Biochemist: The target is a Rieske domain-containing protein from Intrasporangiaceae. Its site mixes greasy strand and loop residues with polar side chains and exposed backbone. How can a helical minibinder cover the grease without stranding the polar groups?

The target: MASARVASARVAPDLVALCGLKHVPTRHGAAITVAGVPLALFRAGDRVWAVEDRNPYTGCGVAGGRMSRVGRTPVVVSPMYHLVFDLRTGACLNAVGLPQQRLRTVPVEVVADVVHIDVTALRADRAVAVGVSA

The 92-residue starting binder: SKAIEELKEAIERLKEYEKELDEAGKSKDNKEKRRAIRKISYEAFEYVGEILLENYEEIQSDPEARKLLAEINKLILSIEPKINEIAGQISQ

Computed backbone of the complex, before any changes:
């Protein structure tokens, strides 16, 4: 079957239920592999963010990083190398003098205290990475 | 300003630790290598992170602070391959 875009609306997203909200720690991330992609989950209160577990500058994981805030922006401070990533956008807040790169973000929904993610973009990205045009 | 002074201190610490890491890389003593890697991770990288979080807005708005941050970023990227090489030596 061709990978033509089936209805692009969120009416039928490719959601994956991961875990109860309470199982996501609040001081550091939780690492999980979904659809073959390593991810990191971060939580503050009832809010959860999901990112690819790969620092775009170093290639190392970010799940072990410390969750914090810059003003009202939720951030992760990467393990070992002090880089600070905005969990909403993936932007590195302190990459002055470095090439512009982003931590890959993945949409999250929390429904009845269960964390879900939308894996649609992850699957499209893997197709491109393997050399298959979508 | 306080942010500028802390950024300058961070640069000097990173340079000193890079020198210590270079010396440890020449050593045949794996205890020295482990100590150097732990020292720079624990005493330098965490320190830089705290400065940045505590002073983010001031650093983003001050051209001198941004220039110092760019230097810090270059130093850290220069140091990373050295840590990886030394860690590999320990695994041998």
């Amino acid at each position: 079957m061709a990978s033509a875009r089936v209805a692009s609306a969120r009416v039928a997203p490719d959601l994956v239920a991961l875990c109860g909200l309470k199982h996501v720690p609040t001081r550091h991330g939780a690492a999980i592999t979904v659809a073959g992609v390593p991810l990191a989950l971060f939580r503050a209160g009832d809010r959860v963010w999901a990112v690819e577990d790969r620092n775009p500058y170093t290639g190392c994981g970010v799940a072990g990083g410390r969750m914090s805030r810059v003003g009202r922006t939720p951030v992760v401070v990467s393990p070992m190398y002090h880089l600070v990533f905005d969990l909403r956008t993936g932007a590195c807040l302190n990459a002055v003098g470095l090439p512009q790169q982003r931590l890959r973000t993945v949409p999250v929904e929390v429904v009845a205290d269960v964390v879900h993610i939308d894996v649609t973009a992850l699957r499209a990205d893997r197709a491109v990475a393997v050399g298959v045009s979508a | 300003s306080k942010a500028i002074e802390e950024l300058k201190e961070a640069i000097e610490r990173l340079k000193e630790y890079e020198k210590e890491l270079d010396e440890a890389g020449k050593s045949k003593d794996n205890k020295e290598k482990r100590r150097a890697i732990r020292k720079i991770s624990y005493e330098a990288f965490e320190y830089v992170g705290e400065i940045l979080l505590e002073n983010y807005e001031e650093i983003q708005s001050d051209p001198e602070a941004r220039k110092l941050l760019a230097e810090i970023n270059k130093l850290i990227l220069s140091i990373e391959p050295k840590i990886n090489e030394i860690a590999g030596q320990i695994s041998q």

Structural biologist: Initially, binder helix 2 lies against target residues including Val70, Val77 and Val84, while helix 3 follows the loops carrying Tyr81, His82, Asn94, Val96 and Leu98. All structures and binding effects here are model predictions, and experiments might disagree.

Biochemist: Would you expect E50K with L77Y to loosen the binder's hold?

Structural biologist: Yes, the predicted hold loosens. Binder Glu50 grazes target Arg66, and binder Leu77 rests against target Leu98. The variant has no reliable pose, so charge repulsion and a poorly accommodated hydroxyl are only guesses.

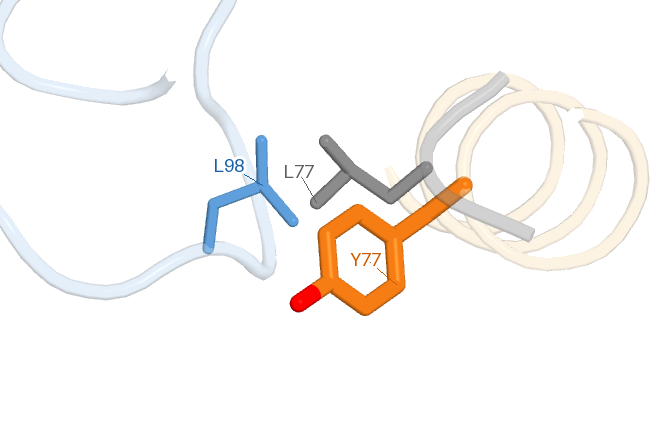
L77Y near target Leu98, with the old side chain gray, the new one orange and target residues blue. Here and below, any dashes link polar atoms that lie close in one sampled model; a bond that most other predictions lack is treated as absent in the text.

Biochemist: Is R38E with N84Q expected to enhance or reduce affinity?

Structural biologist: Expected to do neither. Binder position 38 has no lasting contact with either charge. Binder Asn84 brushes target Tyr81, and glutamine adds only a brush with target Cys60. Both seem peripheral, and the starting design stays.

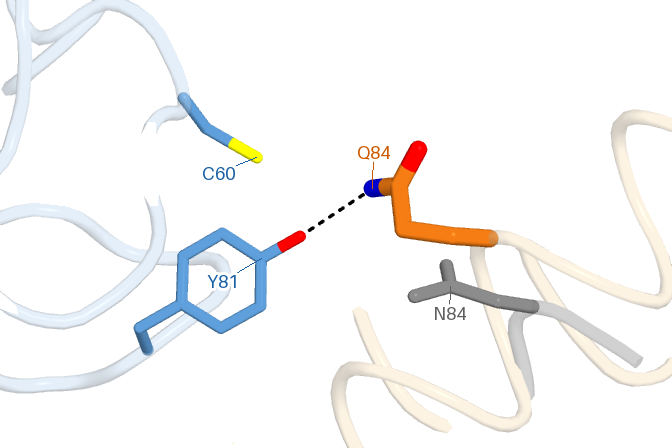
N84Q near target Cys60 and Tyr81.

Biochemist: Suppose I introduce R66S and L77H. What happens to binding?

Structural biologist: Predicted binding decreases. Binder Arg66 and Leu77 cover target Val96 and Leu98. Short serine and polar histidine may cover them poorly, but the variant's placement is uncertain.

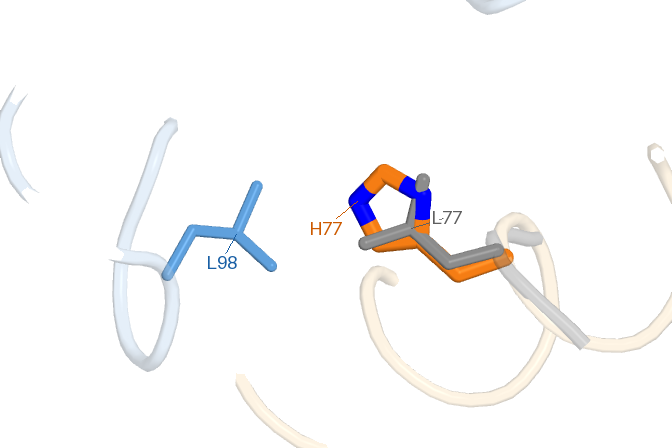
L77H near target Leu98, with the variant overlaid on the earlier design's pose.

Biochemist: Does the I76Y, E80D variant enhance binding?

Structural biologist: No, modelled binding is about the same. On helix 3, Tyr76 hydrogen-bonds to target His82, where isoleucine merely leaned, and Asp80 bonds to target Tyr81 but leaves Thr58. Binder Val48 and Leu52 lose target His82 and Asn94 respectively, perhaps cancelling the gains. Neither substitution is kept.

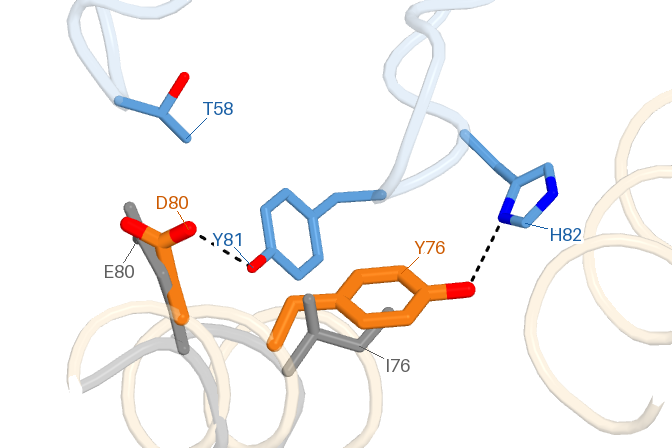
E80D and I76Y near target Thr58, Tyr81 and His82.

Biochemist: Would L53I with L77F loosen the hold?

Structural biologist: No, it tightens greatly in the prediction, making this the current lead. Binder Phe77 keeps leucine's contact with target Leu98 and adds Tyr57, plausibly because a broad ring covers more nonpolar surface. Binder Leu53 lay against target Val77 and Val84; isoleucine only skims Val77 and the Ser68 to Val70 stretch, while binder Leu52 picks up Val84. Either substitution could contribute.

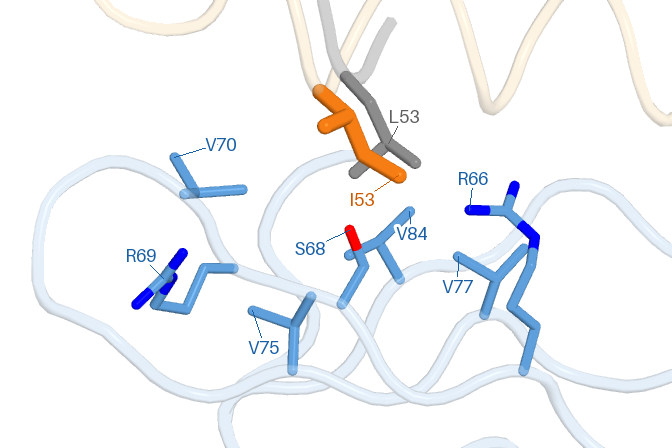
L53I near target Ser68, Arg69, Val70, Val77 and Val84.

Biochemist: Is R66M with N73V likely to enhance or reduce affinity?

Structural biologist: Expected to reduce it. Binder Met66 still meets target Val96. Binder Asn73, however, hydrogen-bonds to target His82 and the backbone of Asn94 and Val96, whereas valine retains only the contact with Leu98. That loss probably outweighs a new bond from binder Tyr56 to the backbone of target Leu93.

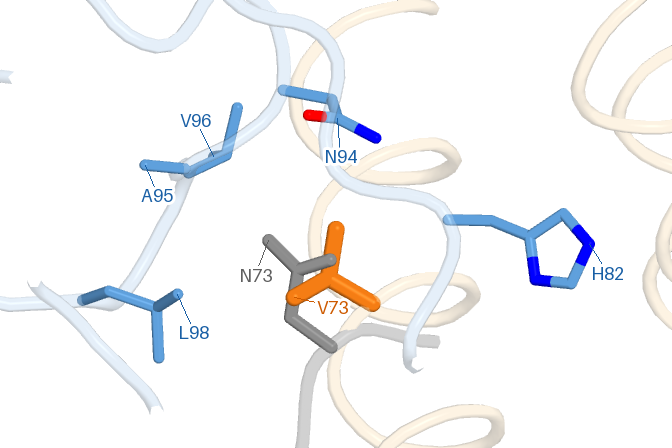
N73V near target His82, Asn94, Val96 and Leu98.

Biochemist: What happens if I introduce L52Q and L69N?

Structural biologist: Predicted binding falls sharply, leaving no dependable pose. In the current lead these leucines flank target Asn94, with Leu52 also against target Val84 and Leu69 against Val96. Amides are probably costlier to take out of water and bury there.

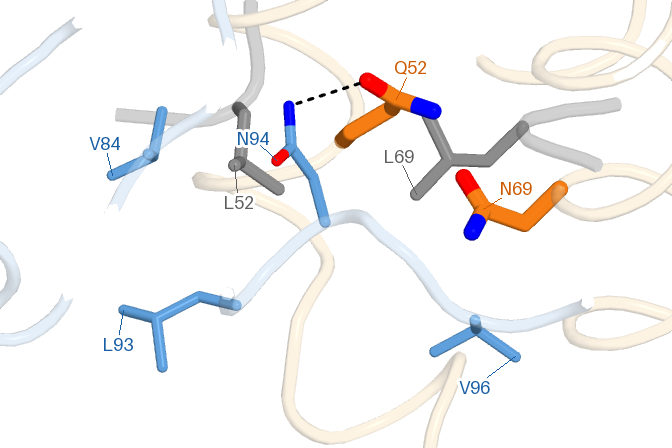
L52Q and L69N near target Val84, Leu93, Asn94 and Val96.

Biochemist: Does the F45N, N73G variant enhance binding?

Structural biologist: No, it greatly reduces predicted binding, and the complex is uncertain. The binder gives up the Phe45 ring that meets target Met80 and the Asn73 amide that bonds to the target's loops. Glycine may also weaken helix 3.

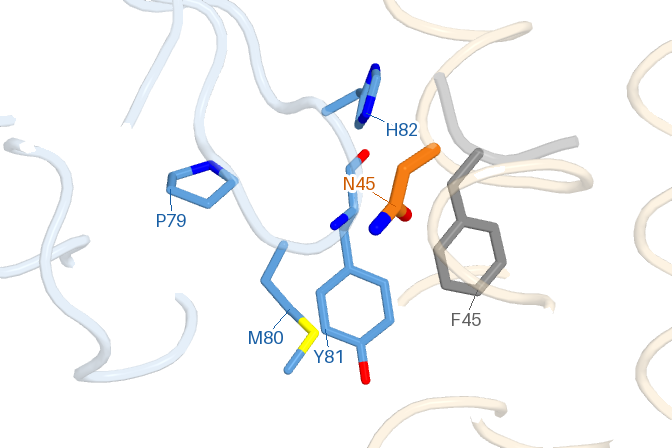
F45N near target Pro79, Met80, Tyr81 and His82.

Biochemist: Would you expect I53L with L69I to loosen the hold?

Structural biologist: Yes, the modelled hold weakens. Binder Leu53 regains target Val77 and Val84, but binder Leu52 loses Val84. Binder Ile69 keeps target Val96 and loses Asn94. Moving a methyl branch seems to matter, though I can't say at which position.

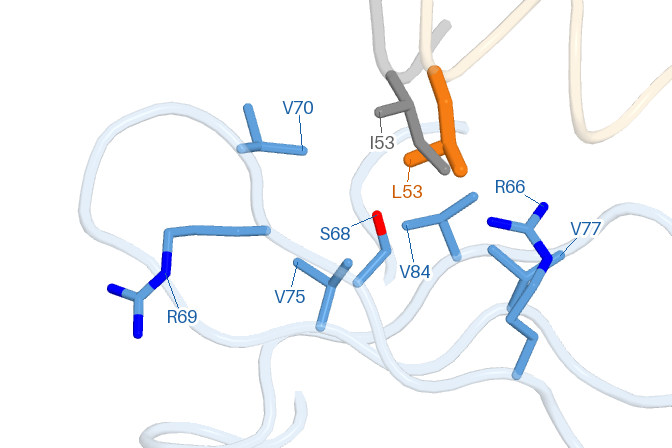
I53L near target Val70, Val77 and Val84.

Biochemist: Should A70T with E80P enhance or reduce affinity?

Structural biologist: Expected to reduce it greatly, with no trustworthy pose. Binder Ala70 sits against target Val96, where threonine may crowd it. Binder Glu80 only grazes target Thr58, but proline lacks a backbone NH and could distort helix 3.

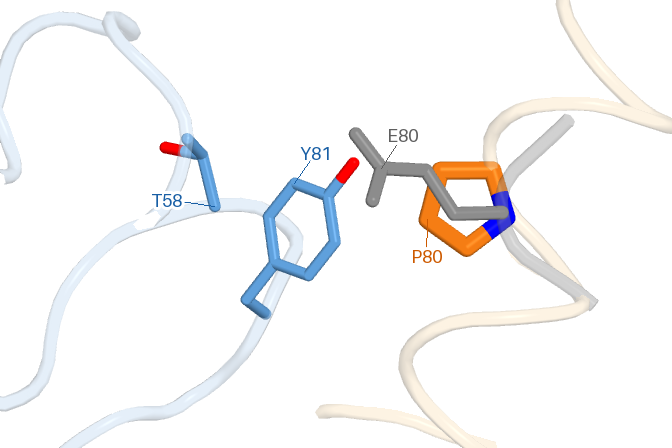
E80P near target Thr58 and Tyr81.

Biochemist: Say I introduce L69M and F77S. What happens?

Structural biologist: Computed binding drops steeply, and the binder has no convincing placement. Serine is probably too small to replace binder Phe77 against target Tyr57 and Leu98. Methionine stays hydrophobic but may fit target Asn94 and Val96 differently from binder Leu69.

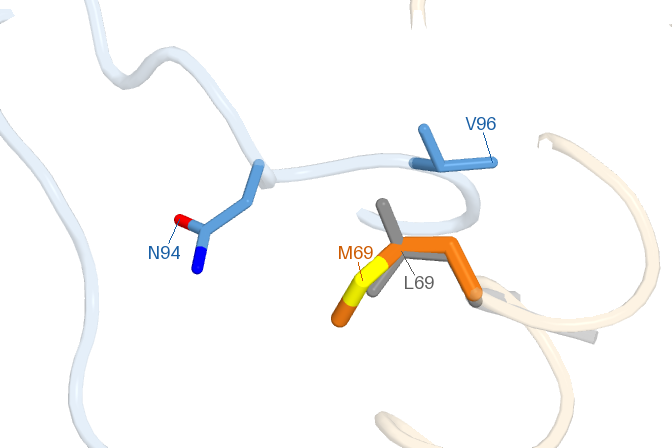
L69M near target Asn94 and Val96.

Biochemist: Does the R66K, N73D variant enhance binding?

Structural biologist: No, predicted binding is far weaker and the pose unresolved. Lysine preserves the binder's charge beside target Val96. Aspartate has binder Asn73's shape but cannot donate hydrogen bonds, so I suspect it suits the backbone of target Asn94 and Val96 poorly.

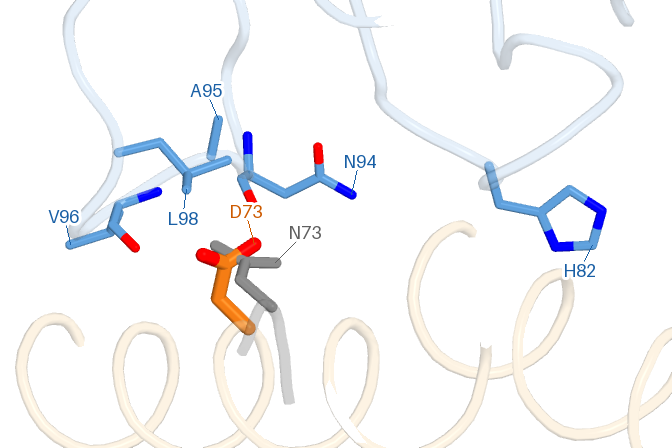
N73D near target His82, Asn94, Val96 and Leu98.

Biochemist: Would L52Q with F77Y loosen the hold?

Structural biologist: Yes, markedly in the prediction, with no reliable pose. Both add polarity: an amide where binder Leu52 meets target Val84 and Asn94, and a hydroxyl where binder Phe77 meets target Tyr57 and Leu98. Each appears in an earlier weakened variant, though never alone.

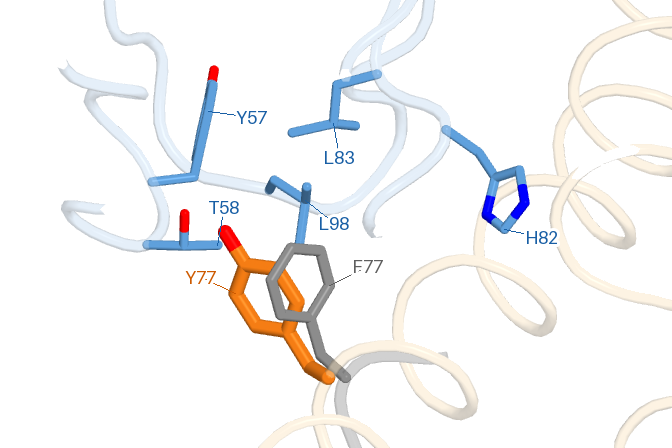
F77Y near target Tyr57, Leu83 and Leu98.

Biochemist: Is G49A with L69Y expected to enhance or reduce affinity?

Structural biologist: Expected to reduce it greatly. Binder Gly49 hardly reaches target His82, and alanine adds just a methyl. Tyrosine may be too bulky for binder Leu69's place against target Asn94 and Val96, but the pose is too doubtful to tell.

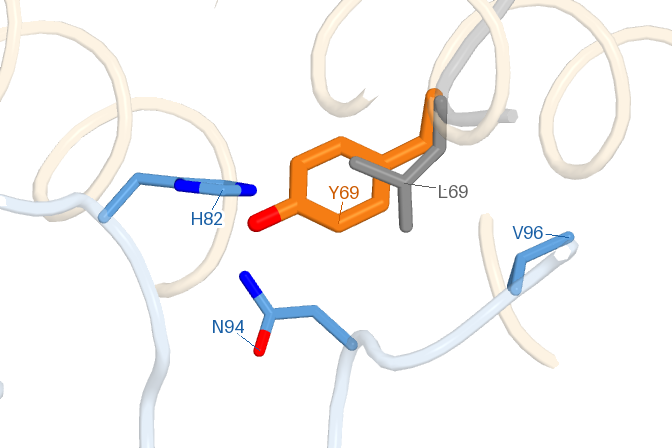
L69Y near target His82, Asn94 and Val96, with the variant overlaid on the earlier design's pose.

Biochemist: What happens to binding with E50R and L69R?

Structural biologist: It decreases heavily in the prediction, and no pose is credible. Binder Arg50 could repel target Arg66, which the glutamate grazes, while binder Arg69 would put a charge where leucine covers target Val96.

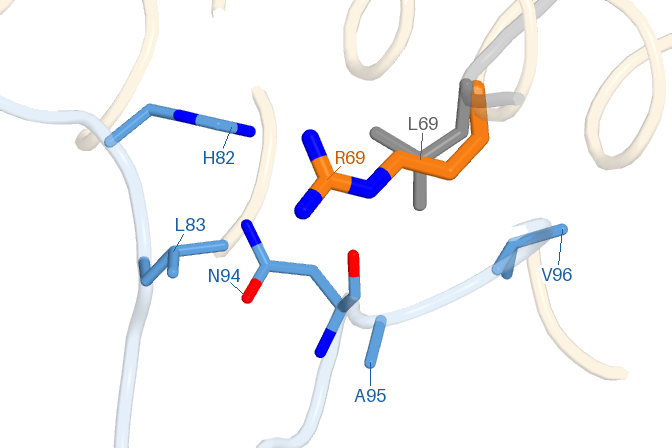
L69R near target Asn94, Ala95 and Val96, with the variant overlaid on the earlier design's pose.

Biochemist: Does the E50M, F77L variant enhance binding?

Structural biologist: No, it reduces modelled binding. Binder Met50 skims target Arg66 as glutamate does, minus the charge. Binder Leu77 keeps target Leu98 but loses Tyr57, which supports a role for the ring without isolating it.

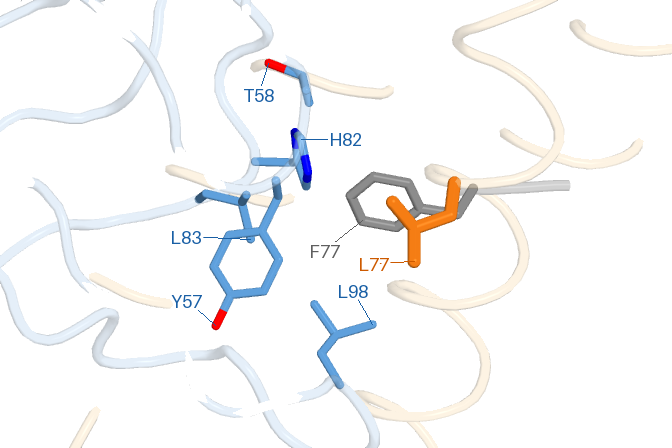
F77L near target Tyr57 and Leu98.

Biochemist: Would you expect G49V with R66Q to loosen the hold?

Structural biologist: No, the predicted hold tightens greatly, and this becomes the current lead. Where glycine hardly reached target His82, binder Val49 nestles against His82 and Val77, apparently filling a gap in the helix 2 interface. Binder Gln66 touches target Val96 more lightly than arginine did.

Nearby, binder Glu46 gains a salt bridge with target Arg66 and a hydrogen bond to His82, which binder Phe45 now meets too. Binder Asn73 lets go of target His82 and Leu98, and binder Ile76 also leaves His82. The credit belongs to the substitutions jointly.

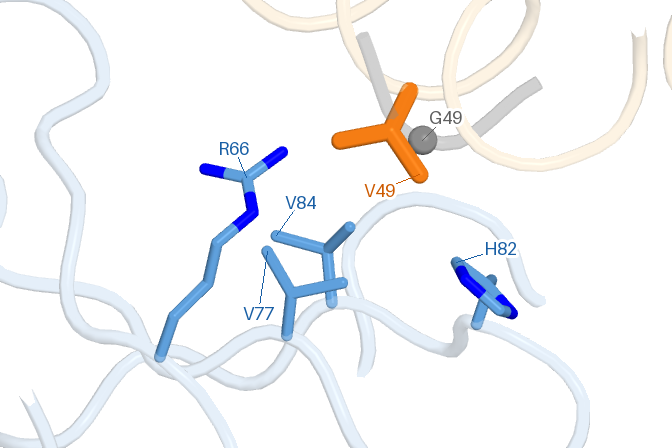
G49V near target Arg66, Val77, His82 and Val84.

Biochemist: Is S41R with I76K likely to enhance or reduce affinity?

Structural biologist: Expected to do neither, so the current lead stays. Binder Arg41 brushes target Pro79, Met80 and His82, where serine had no lasting contact. Binder Lys76 keeps isoleucine's contact with target Tyr81 and bonds to the backbone of Tyr81 and His82. Binder Val49 gains target Val84, but binder Phe77 loses Leu83.

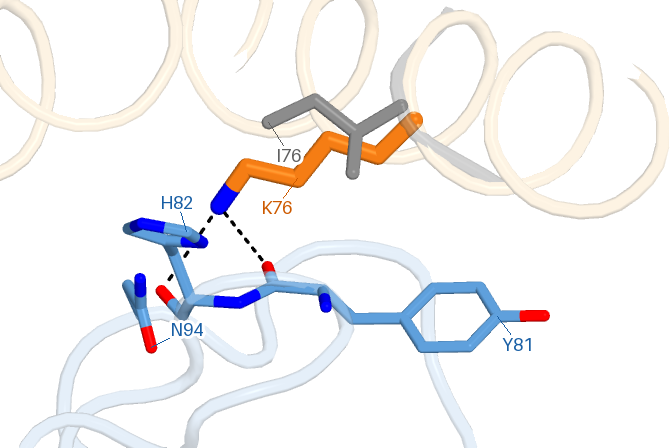
I76K near target Tyr81, His82 and Asn94.

Biochemist: And if I introduce I76K with E80V?

Structural biologist: Predicted binding stays about level. Binder Lys76 makes the same backbone bonds, with the same shifts at Val49 and Phe77. Binder Val80 meets target Met80 and Tyr81 just as glutamate does, suggesting that the charge is dispensable. Neither substitution is kept.

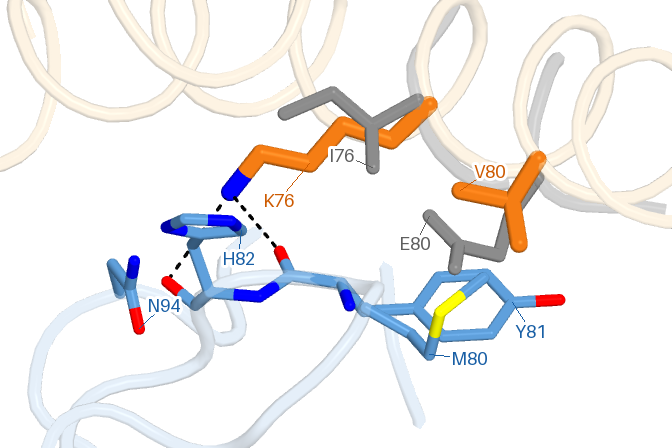
E80V and I76K near target Met80, Tyr81, His82 and Asn94.

Biochemist: Which design is best overall?

Structural biologist: The one carrying G49V, L53I, R66Q and L77F. It is predicted to bind far better than the start, with a confidently modelled interface.

Its sequence: SKAIEELKEAIERLKEYEKELDEAGKSKDNKEKRRAIRKISYEAFEYVVEILIENYEEIQSDPEAQKLLAEINKLIFSIEPKINEIAGQISQ

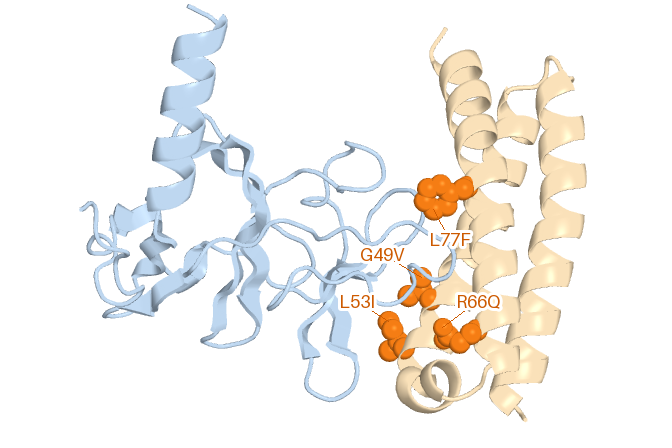
The final complex, with the target pale blue, the binder pale orange and side chains that differ from the start as orange spheres.

Biochemist: So what does this target want from a binder?

Structural biologist: The predictions favor closely fitted hydrophobic side chains around well-placed polar ones, although paired substitutions make each preference an inference. On binder helix 2, that means Val49 against target Val77 and His82, Leu52 against Val84 and Asn94, and Tyr56 against Val70 and Leu93. Binder Phe45 and Glu46 meet target His82, with the glutamate also pairing with target Arg66.

On helix 3, they favor Leu69 and small Ala70 beside target Val96, Asn73 bonding to the backbone of target Asn94 and Val96, and Phe77 against target Tyr81, Leu83 and Leu98. Binder Ile53 and Gln66 come with the gains but make only light contact. Positions 76 and 80 tolerate several side chains, and extra hydrogen bonds there bring no clear predicted benefit.

The predictions argue against polar replacements at binder positions 52 and 77, swapping out Leu69 or Asn73, positive charge at position 50, and proline within helix 3.